User: A tyrosine sits among acidic and hydrophobic side chains on a helical face of FliS, the bacterial flagellar secretion chaperone. I want to compare antibody Fv variants against that face.

Target: MNRPNGYGQYKQVQINTASPGKLILLLYQGAIKSLKKSLDLMDRKDFGGKGDAIIKAQDILMELNMVLDHGAGEIAHSLQQIYLYAYKRLVVANLEMDRDAISEIVEILENLYEAWEEAVQKTEGIVPVPEPRVTSMSVTG

Starting Fv: VH: QVQLVQSGAEVKKPGASVKVSCKAFGYTSAKDYSHWVRQAPGQGLEWVGWIRLDSGNTNYAQKFQGRVTMTRDTSISTAYMELSRLRSDDTAVYYCARQYSGHRFHLIWGQGTMVTVSS VL: DIQMTQSPSSVSASVGDRVTIACRASESVGALLNWYQQRPGKAPQLLIYAAILRASGVPSRFSGSGSGTDFTLTINSLQPEDFATYYCQQLNSEPLTFGGGTKLEIK

In silico complex, binder last:
Amino acid sequence: MNRPNGYGQYKQVQINTASPGKLILLLYQGAIKSLKKSLDLMDRKDFGGKGDAIIKAQDILMELNMVLDHGAGEIAHSLQQIYLYAYKRLVVANLEMDRDAISEIVEILENLYEAWEEAVQKTEGIVPVPEPRVTSMSVTG
Amino acid sequence: QVQLVQSGAEVKKPGASVKVSCKAFGYTSAKDYSHWVRQAPGQGLEWVGWIRLDSGNTNYAQKFQGRVTMTRDTSISTAYMELSRLRSDDTAVYYCARQYSGHRFHLIWGQGTMVTVSS
Amino acid sequence: DIQMTQSPSSVSASVGDRVTIACRASESVGALLNWYQQRPGKAPQLLIYAAILRASGVPSRFSGSGSGTDFTLTINSLQPEDFATYYCQQLNSEPLTFGGGTKLEIK
């Protein structure tokens, strides 16, 4: 009901013109972009802007949670828990200026985005729950 | 990339102490946690505790409280675990595992250090 | 402490089989659950993180599912290199406990 920010406007435009799968992809893109922006703003010591960018990403995570198809079963619950983790992680990352925690969440969202992108492409408007993906940032010791 | 190298195998008598080291090579964050996990021969994995490298704060499993001490020397990128009052059921491989730069889930493991406690 | 119960403790299977390993937490751990593979004489290696996400380099025949208290690792079309011991670990609260392990043996 309440859509008080630019994210709300962005979402409304996409709902009018995109399939449900494309809406989810745009939400992921928006969250990833906002978190990458926060890293750039932190490097420039614009801490107010950094905070705003993190909060915007958190709003998008809540929107992703709201649009989950709970009829998709077990994977929808797994995704919900990941979105909750990401949200809580970002609260602490914002307070502690923890650049690496922000990067962790970007990597998780990019992994999920790739899985959603593949699923949406194959189904042409049906939005299946994506399969888990391997992150490219793994470090072996 | 990060690599963890642990000190060599130790043979100890009951009642002694052992101090295992774990040196990190490559980029690390001061906010990283260094974990210790042990595995007795033929048994499963058992979490011992962690140390946060910036603060030196520790958290130990209750089983080890009072016998384990974890420390670090950030100038040489090394974490330590000391276990005192050793007994035969402390015989195990002791692993260090390190959270990689705020990646709560991604642990990098050392090669393990065999500690044998026998009379 | 959060107790992690793994089942079965061992399973015999053939190359090409599908195997499912269960892990149950005594209270909710959300998505904060890792799966590890440990080959004999080696350190554990991360297989699945955040319950459902494969670590880098892990083949797609490995998948994780579940959230909260009930988790599953599935291995489709077993390969010879998959005969190992598998552990879950919760990362929700200290102590960061492991399951008892599941030894996967060749039939």
């Amino acid at each position: 009901m309440n859509r008080p920010n630019g994210y709300g406007q962005y979402k409304q435009v996409q709902i009018n013109t995109a399939s449900p799968g494309k809406l989810i992809l745009l939400l992921y893109q928006g969250a990833i972009k906002s978190l990458k922006k926060s890293l750039d703003l932190m490097d420039r010591k614009d801490f107010g802007g950094k905070g705003d960018a993190i909060i915007k990403a958190q709003d998008i995570l809540m929107e992703l949670n709201m649009v989950l198809d709970h009829g998709a079963g077990e994977i929808a619950h797994s995704l919900q828990q990941i979105y909750l983790y990401a949200y809580k992680r970002l609260v602490v990352a914002n307070l502690e200026m923890d650049r690496d925690a922000i990067s962790e969440i970007v990597e998780i969202l990019e992994n999920l985005y790739e899985a959603w992108e593949e699923a949406v492409q194959k189904t042409e408007g049906i939005v299946p729950v994506p399969e888990p993906r391997v992150t490219s940032m793994s470090v072996t010791g | 990339q990060v690599q963890l190298v642990q000190s060599g195998a130790e043979v100890k008598k009951p009642g002694a102490s052992v101090k295992v080291s774990c040196k990190a090579f490559g980029y690390t964050s001061a906010k990283d946690y260094s974990h210790w996990v042990r595995q007795a021969p033929g048994q499963g994995l058992e979490w011992v505790g962690w140390i946060r490298l910036d603060s030196g704060n520790t958290n130990y499993a209750q089983k080890f409280q009072g016998r384990v001490t974890m420390t670090r020397d950030t100038s040489i990128s090394t974490a330590y675990m000391e276990l005192s009052r050793l007994r035969s059921d402390d015989t195990a491989v002791y692993y260090c595992a390190r959270q990689y730069s705020g990646h709560r889930f991604h642990l990098i493991w050392g090669q393990g250090t065999m500690v044998t406690v026998s009379s | 402490d959060i107790q992690m119960t793994q089942s079965p403790s061992s399973v015999s299977a053939s190359v090409g089989d599908r195997v499912t390993i269960a892990c149950r937490a005594s209270e909710s751990v959300g998505a904060l659950l890792n799966w590890y593979q440990q080959r004999p004489g080696k350190a554990p290696q991360l297989l699945i993180y955040a319950a459902i996400l494969r670590a880098s380099g892990v083949p797609s025949r490995f998948s994780g599912s579940g959230s909260g208290t009930d988790f599953t690792l599935t291995i489709n079309s077993l390969q010879p290199e998959d005969f190992a011991t598998y552990y879950c670990q919760q990362l929700n609260s200290e102590p960061l406990t492991f399951g008892g392990g599941t030894k996967l043996e060749i039939k």

Reply: All structures and binding outcomes here are computed predictions, not measurements. H: and L: mark the antibody's heavy and light chains, each numbered sequentially, and unprefixed residues belong to FliS. Each candidate is compared with the reference, the best design so far.

User: In CDR-H3, H:His103 rests against Glu104 and hydrogen-bonds to Glu107. Would dropping H:H103R mean missing a better binder?

Reply: Yes, predicted binding is far better, and it becomes the reference. The arginine forms a salt bridge with Glu107 and touches Asp100 and Glu104. The pose shifts, and H:Phe105 gains a backbone hydrogen bond with Glu104. A long, positive side chain probably suits this acidic patch.

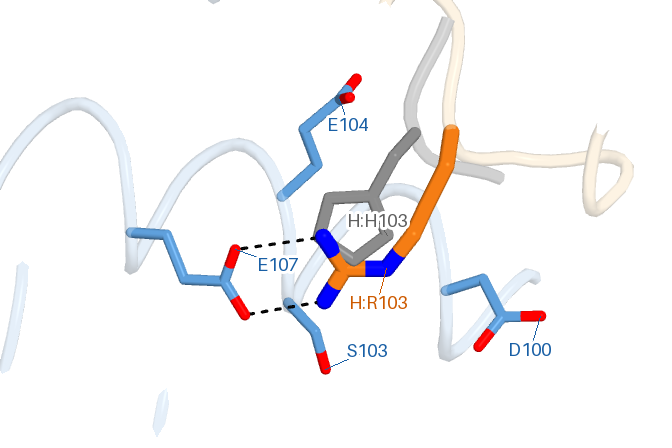
H:H103R beside Asp100, Glu104 and Glu107, with the old side chain gray, the new one orange and target residues blue. Here and below, any dashes link polar atoms that lie close in one sampled model; the description keeps to bonds found in a majority of the models.

User: In CDR-L1, L:Ala31 now touches Gln81. Tell me plainly whether L:A31P helps or harms.

Reply: It helps predicted binding and is carried forward. In a shifted pose, proline reaches Ile82 and Tyr85 as well as Gln81, so its larger nonpolar surface likely fits the helix more snugly.

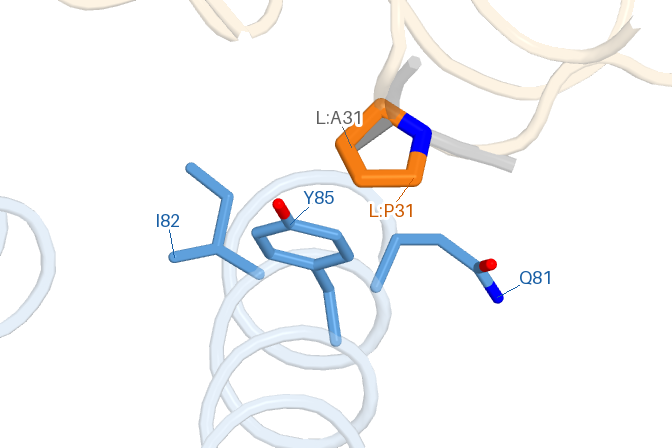
L:A31P beside Gln81, Ile82 and Tyr85.

User: L:P31V replaces that proline against Gln81, Ile82 and Tyr85. Would I regret ordering it?

Reply: Not really; modelled binding is about the same, and proline stays. Valine trades Tyr85 for Ser78, which L:Ser67 now meets too. This suggests that modest nonpolar bulk matters more than the ring.

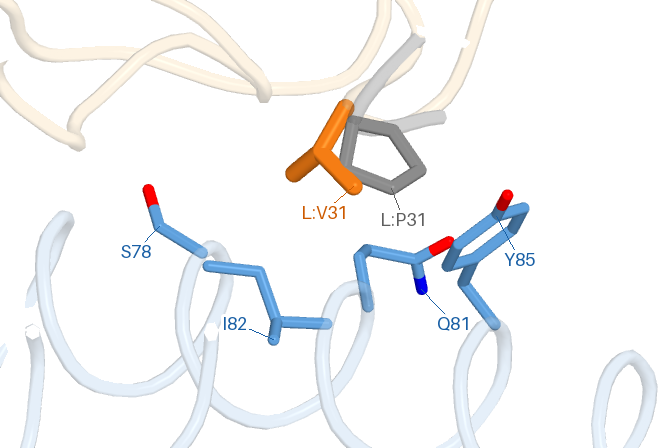
L:P31V beside Ser78, Gln81, Ile82 and Tyr85.

User: H:Arg104 and H:Phe105 both lie against Tyr85 and make backbone hydrogen bonds with Glu104; the phenylalanine also presses on Glu104 and Ile108. Is H:R104E + H:F105V stronger or weaker than the reference?

Reply: Far weaker in the prediction, so it is set aside. No reliable bound arrangement emerges. Adding negative charge near an acidic patch and removing an aromatic ring could each hurt, but this pair cannot separate them.

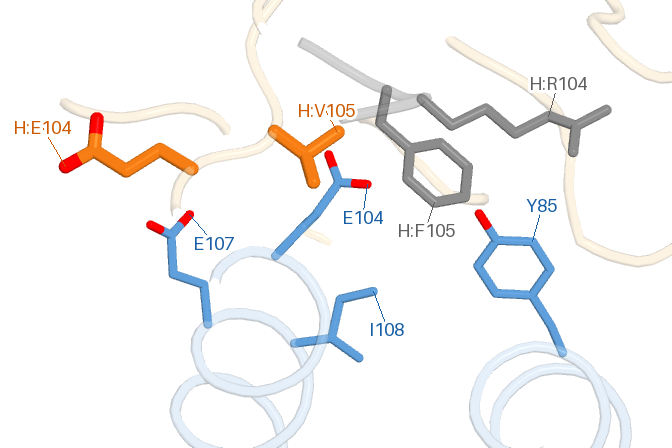
H:R104E + H:F105V laid onto the reference pose, with Tyr85, Glu104, Glu107 and Ile108.

User: H:Leu107 makes no consistent contact with FliS. Would one anticipate H:L107F binding less well?

Reply: No, comparable binding is expected, and the reference stands. The pose moves, but phenylalanine finds no lasting contact either, which may explain the tolerance.

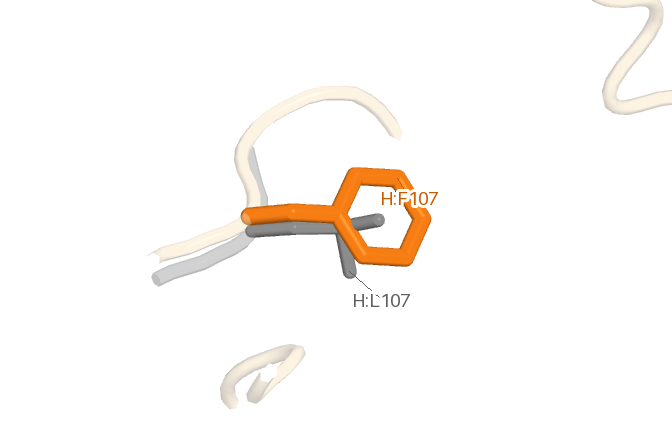
H:L107F, with no target residue near enough to draw.

User: H:Gly102 makes a backbone hydrogen bond with Arg89. Any binding penalty from H:G102Y?

Reply: Yes, a predicted penalty, so glycine stays. Tyrosine leans on Asp100 instead, and the antibody shifts. H:Arg103 and H:Arg104 lose their hold on Glu104, and new hydrogen bonds from H:Ser101 to Asp100 and L:Tyr49 to Glu107 do not compensate. The loop probably needs glycine's smallness or flexibility to seat itself.

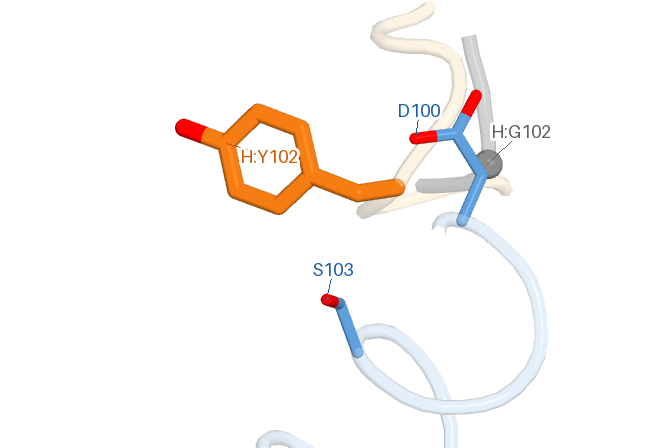
H:G102Y near Asp100 and Ser103, with the reference laid onto the candidate's pose.

User: H:R104Y replaces the arginine that contacts Tyr85 and Glu104. I'm tempted to drop it. Would I miss a better binder?

Reply: No, drop it; predicted binding falls sharply. The antibody cannot be placed with confidence, so there are no new contacts to interpret. Arginine's charge or reach may be what tyrosine fails to supply.

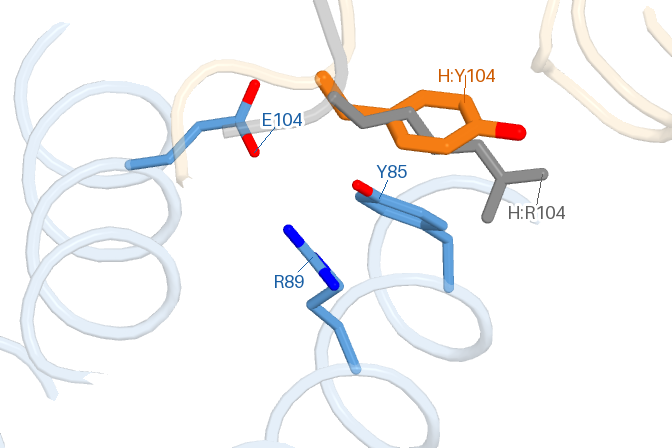
H:R104Y with Tyr85, Arg89 and Glu104.

User: H:His106 hydrogen-bonds to Glu104. Does H:H106S help or harm?

Reply: It helps in the prediction and becomes the reference. Serine only grazes Glu104, so the contacts do not explain the gain. Perhaps a smaller residue lets the loop settle more comfortably.

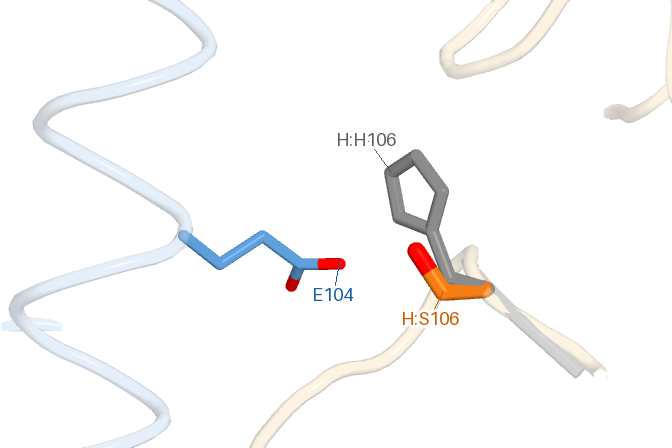
H:H106S beside Glu104.

User: In CDR-H2, H:Arg52 has no stable partner on FliS. Is H:R52K an order I'd regret?

Reply: Not really; computed binding is essentially unchanged, and arginine stays. Lysine keeps the charge and likewise does not engage the target.

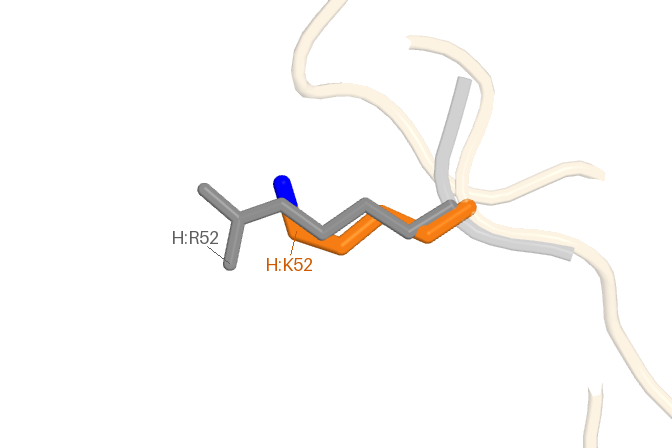
H:R52K, with no target residue within drawing distance.

User: Neither H:Tyr100 nor H:Leu107 touches FliS consistently. Which describes H:Y100K + H:L107F, a stronger binder or a weaker one?

Reply: A stronger one, as modelled, and both substitutions are carried forward. Lysine reaches Asp100, while phenylalanine remains without a regular partner. Since H:L107F alone changed little in an earlier reference, lysine is the likelier contributor, plausibly through attraction to the acidic patch.

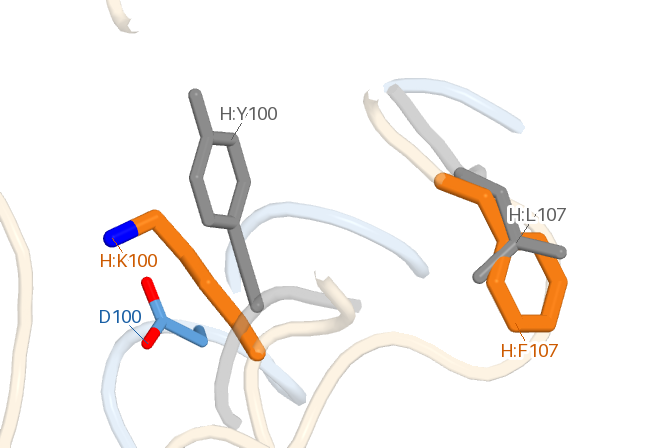
H:Y100K + H:L107F with Asp100.

User: In this reference, L:Pro31 touches Gln81 and Ile82. Should one anticipate weaker binding from L:P31V here?

Reply: No, similar binding is predicted, and proline remains. Valine keeps those neighbours and adds Ser78, while L:Ser67 loses Gln81. Either compact side chain seems to serve.

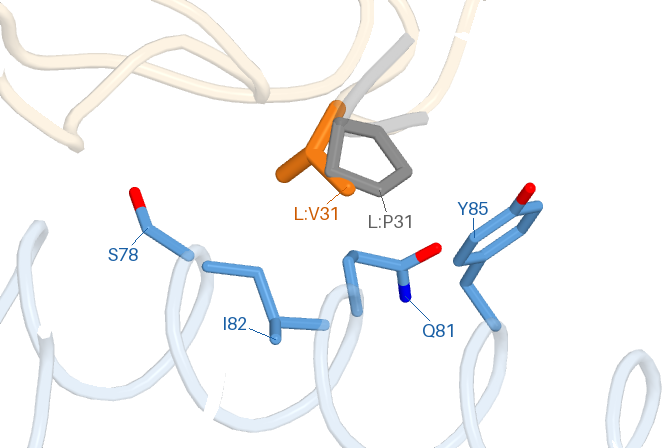
L:P31V with Ser78, Gln81, Ile82 and Tyr85.

User: H:Gly102 bonds to Arg89, while H:Arg103 touches Asp100 and Glu104 and pairs with Glu107. Any penalty from H:G102V + H:R103N?

Reply: Yes, computed binding is worse, so the reference holds. Valine meets Asp100 and bonds backbone to backbone with Glu104, while asparagine touches Glu107 without a salt bridge. In the shifted pose, H:Ser101 takes over Asp100 from H:Lys100, H:Phe105 loses its Glu104 bond, and H:Arg104 approaches the similarly charged Arg89. Lost charge, added bulk or both could be responsible.

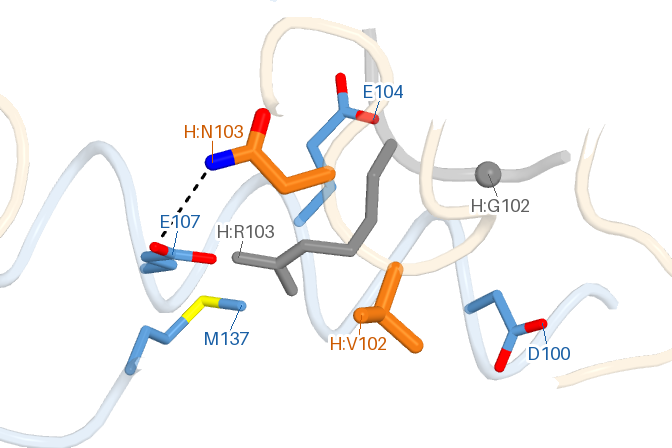
H:G102V + H:R103N near Asp100, Glu104 and Glu107, with the reference laid onto the candidate's pose.

User: The framework residue L:Tyr49 hydrogen-bonds to Asn111. Would leaving out L:Y49E cost me a better binder?

Reply: No, leave it out; predicted binding is far worse. The Asn111 bond disappears, the pose moves, and the new glutamate lies near Glu104. Repulsion between the acids probably compounds the loss of the tyrosine.

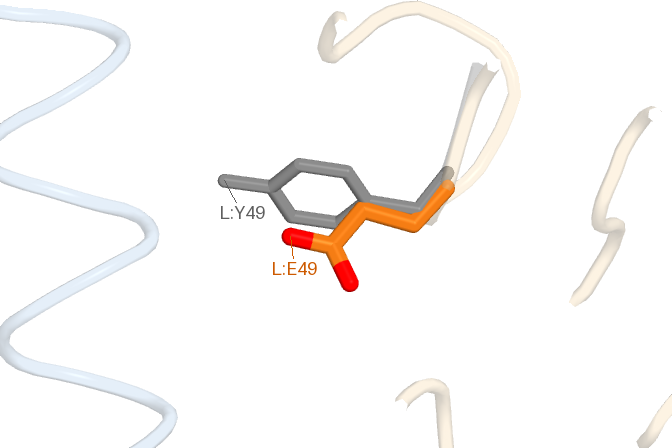
L:Y49E, with the reference laid onto the candidate's pose and no target residue close enough to draw.

User: H:Phe105 sits against Tyr85 and Ile108, with a backbone hydrogen bond to Glu104. Plainly, does H:F105V alone help or harm?

Reply: It harms modelled binding greatly, so phenylalanine stays. Valine keeps the bond and touches Glu104 but reaches neither Tyr85 nor Ile108. Elsewhere, L:Pro31 gains Tyr85 and H:Lys100 loses Asp100. The ring likely spans a hydrophobic gap too wide for valine.

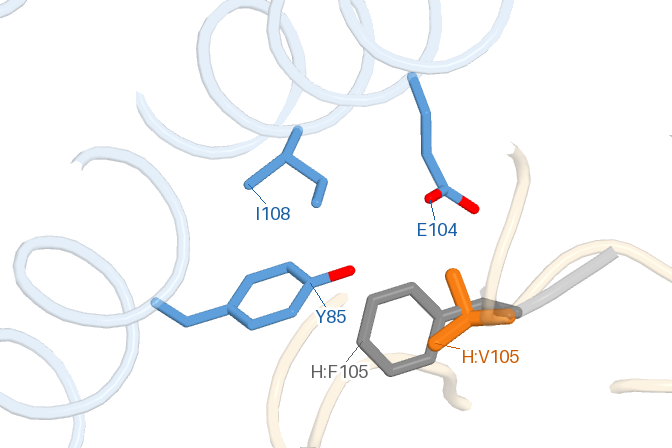
H:F105V beside Tyr85, Glu104 and Ile108.

User: H:Arg104 contacts Tyr85 and Glu104, and L:Leu53 in CDR-L2 nestles against Ile108, Asn111 and Leu112. Would I regret ordering H:R104L + L:L53I?

Reply: Probably; binding is predicted to be far worse, and neither is kept. Both new residues retain those contacts, but the pose shifts and L:Arg54 loses its backbone hydrogen bond with Asn111. Losing the positive charge of H:Arg104 would fit the other candidates that replace it, though a cost from isoleucine's different branching cannot be excluded.

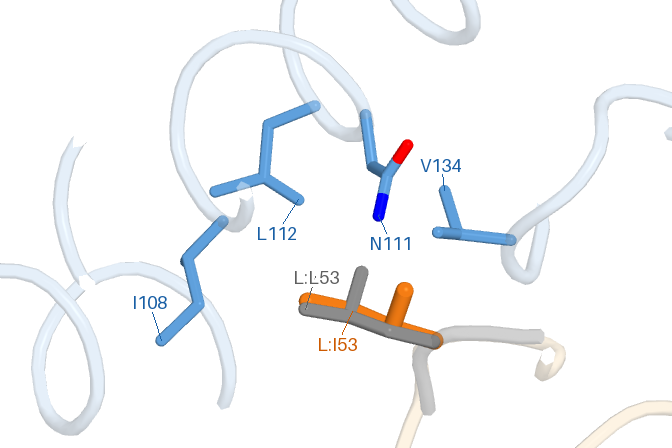
L:L53I beside Ile108, Asn111 and Leu112.

User: Which design comes out best overall?

Reply: The one carrying H:Y100K + H:H103R + H:H106S + H:L107F + L:A31P, which is predicted to bind far better than the start and has a confidently modelled interface.

Its sequence: VH: QVQLVQSGAEVKKPGASVKVSCKAFGYTSAKDYSHWVRQAPGQGLEWVGWIRLDSGNTNYAQKFQGRVTMTRDTSISTAYMELSRLRSDDTAVYYCARQKSGRRFSFIWGQGTMVTVSS VL: DIQMTQSPSSVSASVGDRVTIACRASESVGPLLNWYQQRPGKAPQLLIYAAILRASGVPSRFSGSGSGTDFTLTINSLQPEDFATYYCQQLNSEPLTFGGGTKLEIK

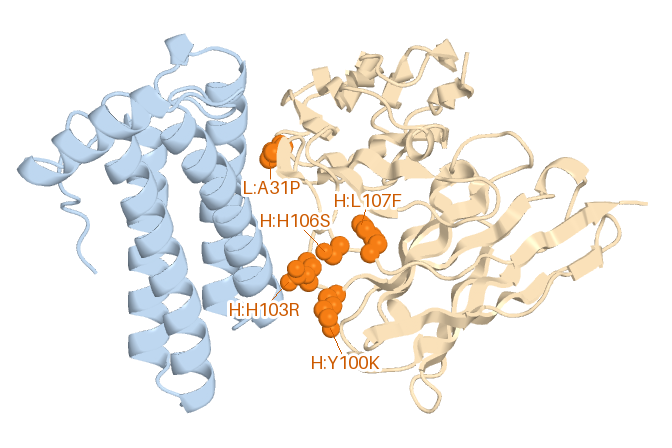
The whole final complex, with FliS pale blue, the antibody pale orange and side chains that differ from the start as orange spheres.

User: What does this target want from a binder?

Reply: The predictions favor a positive CDR-H3 facing Asp100, Glu104 and Glu107: H:Arg103 for the salt bridge, H:Arg104 against Tyr85, and probably H:Lys100. They also favor the aromatic H:Phe105 spanning Tyr85 and Ile108, with small residues nearby, namely H:Gly102 and H:Ser106.

On the light chain, they favor proline or valine at L:31 against Gln81 and Ile82, and L:Tyr49 bonding to Asn111. L:Leu32, L:Ile52 and L:Leu53 supply hydrophobic packing in the model, although no candidate tests them individually.

They disfavor acidic side chains near Glu104, bulk at H:102, replacing H:Arg104, and shrinking H:Phe105.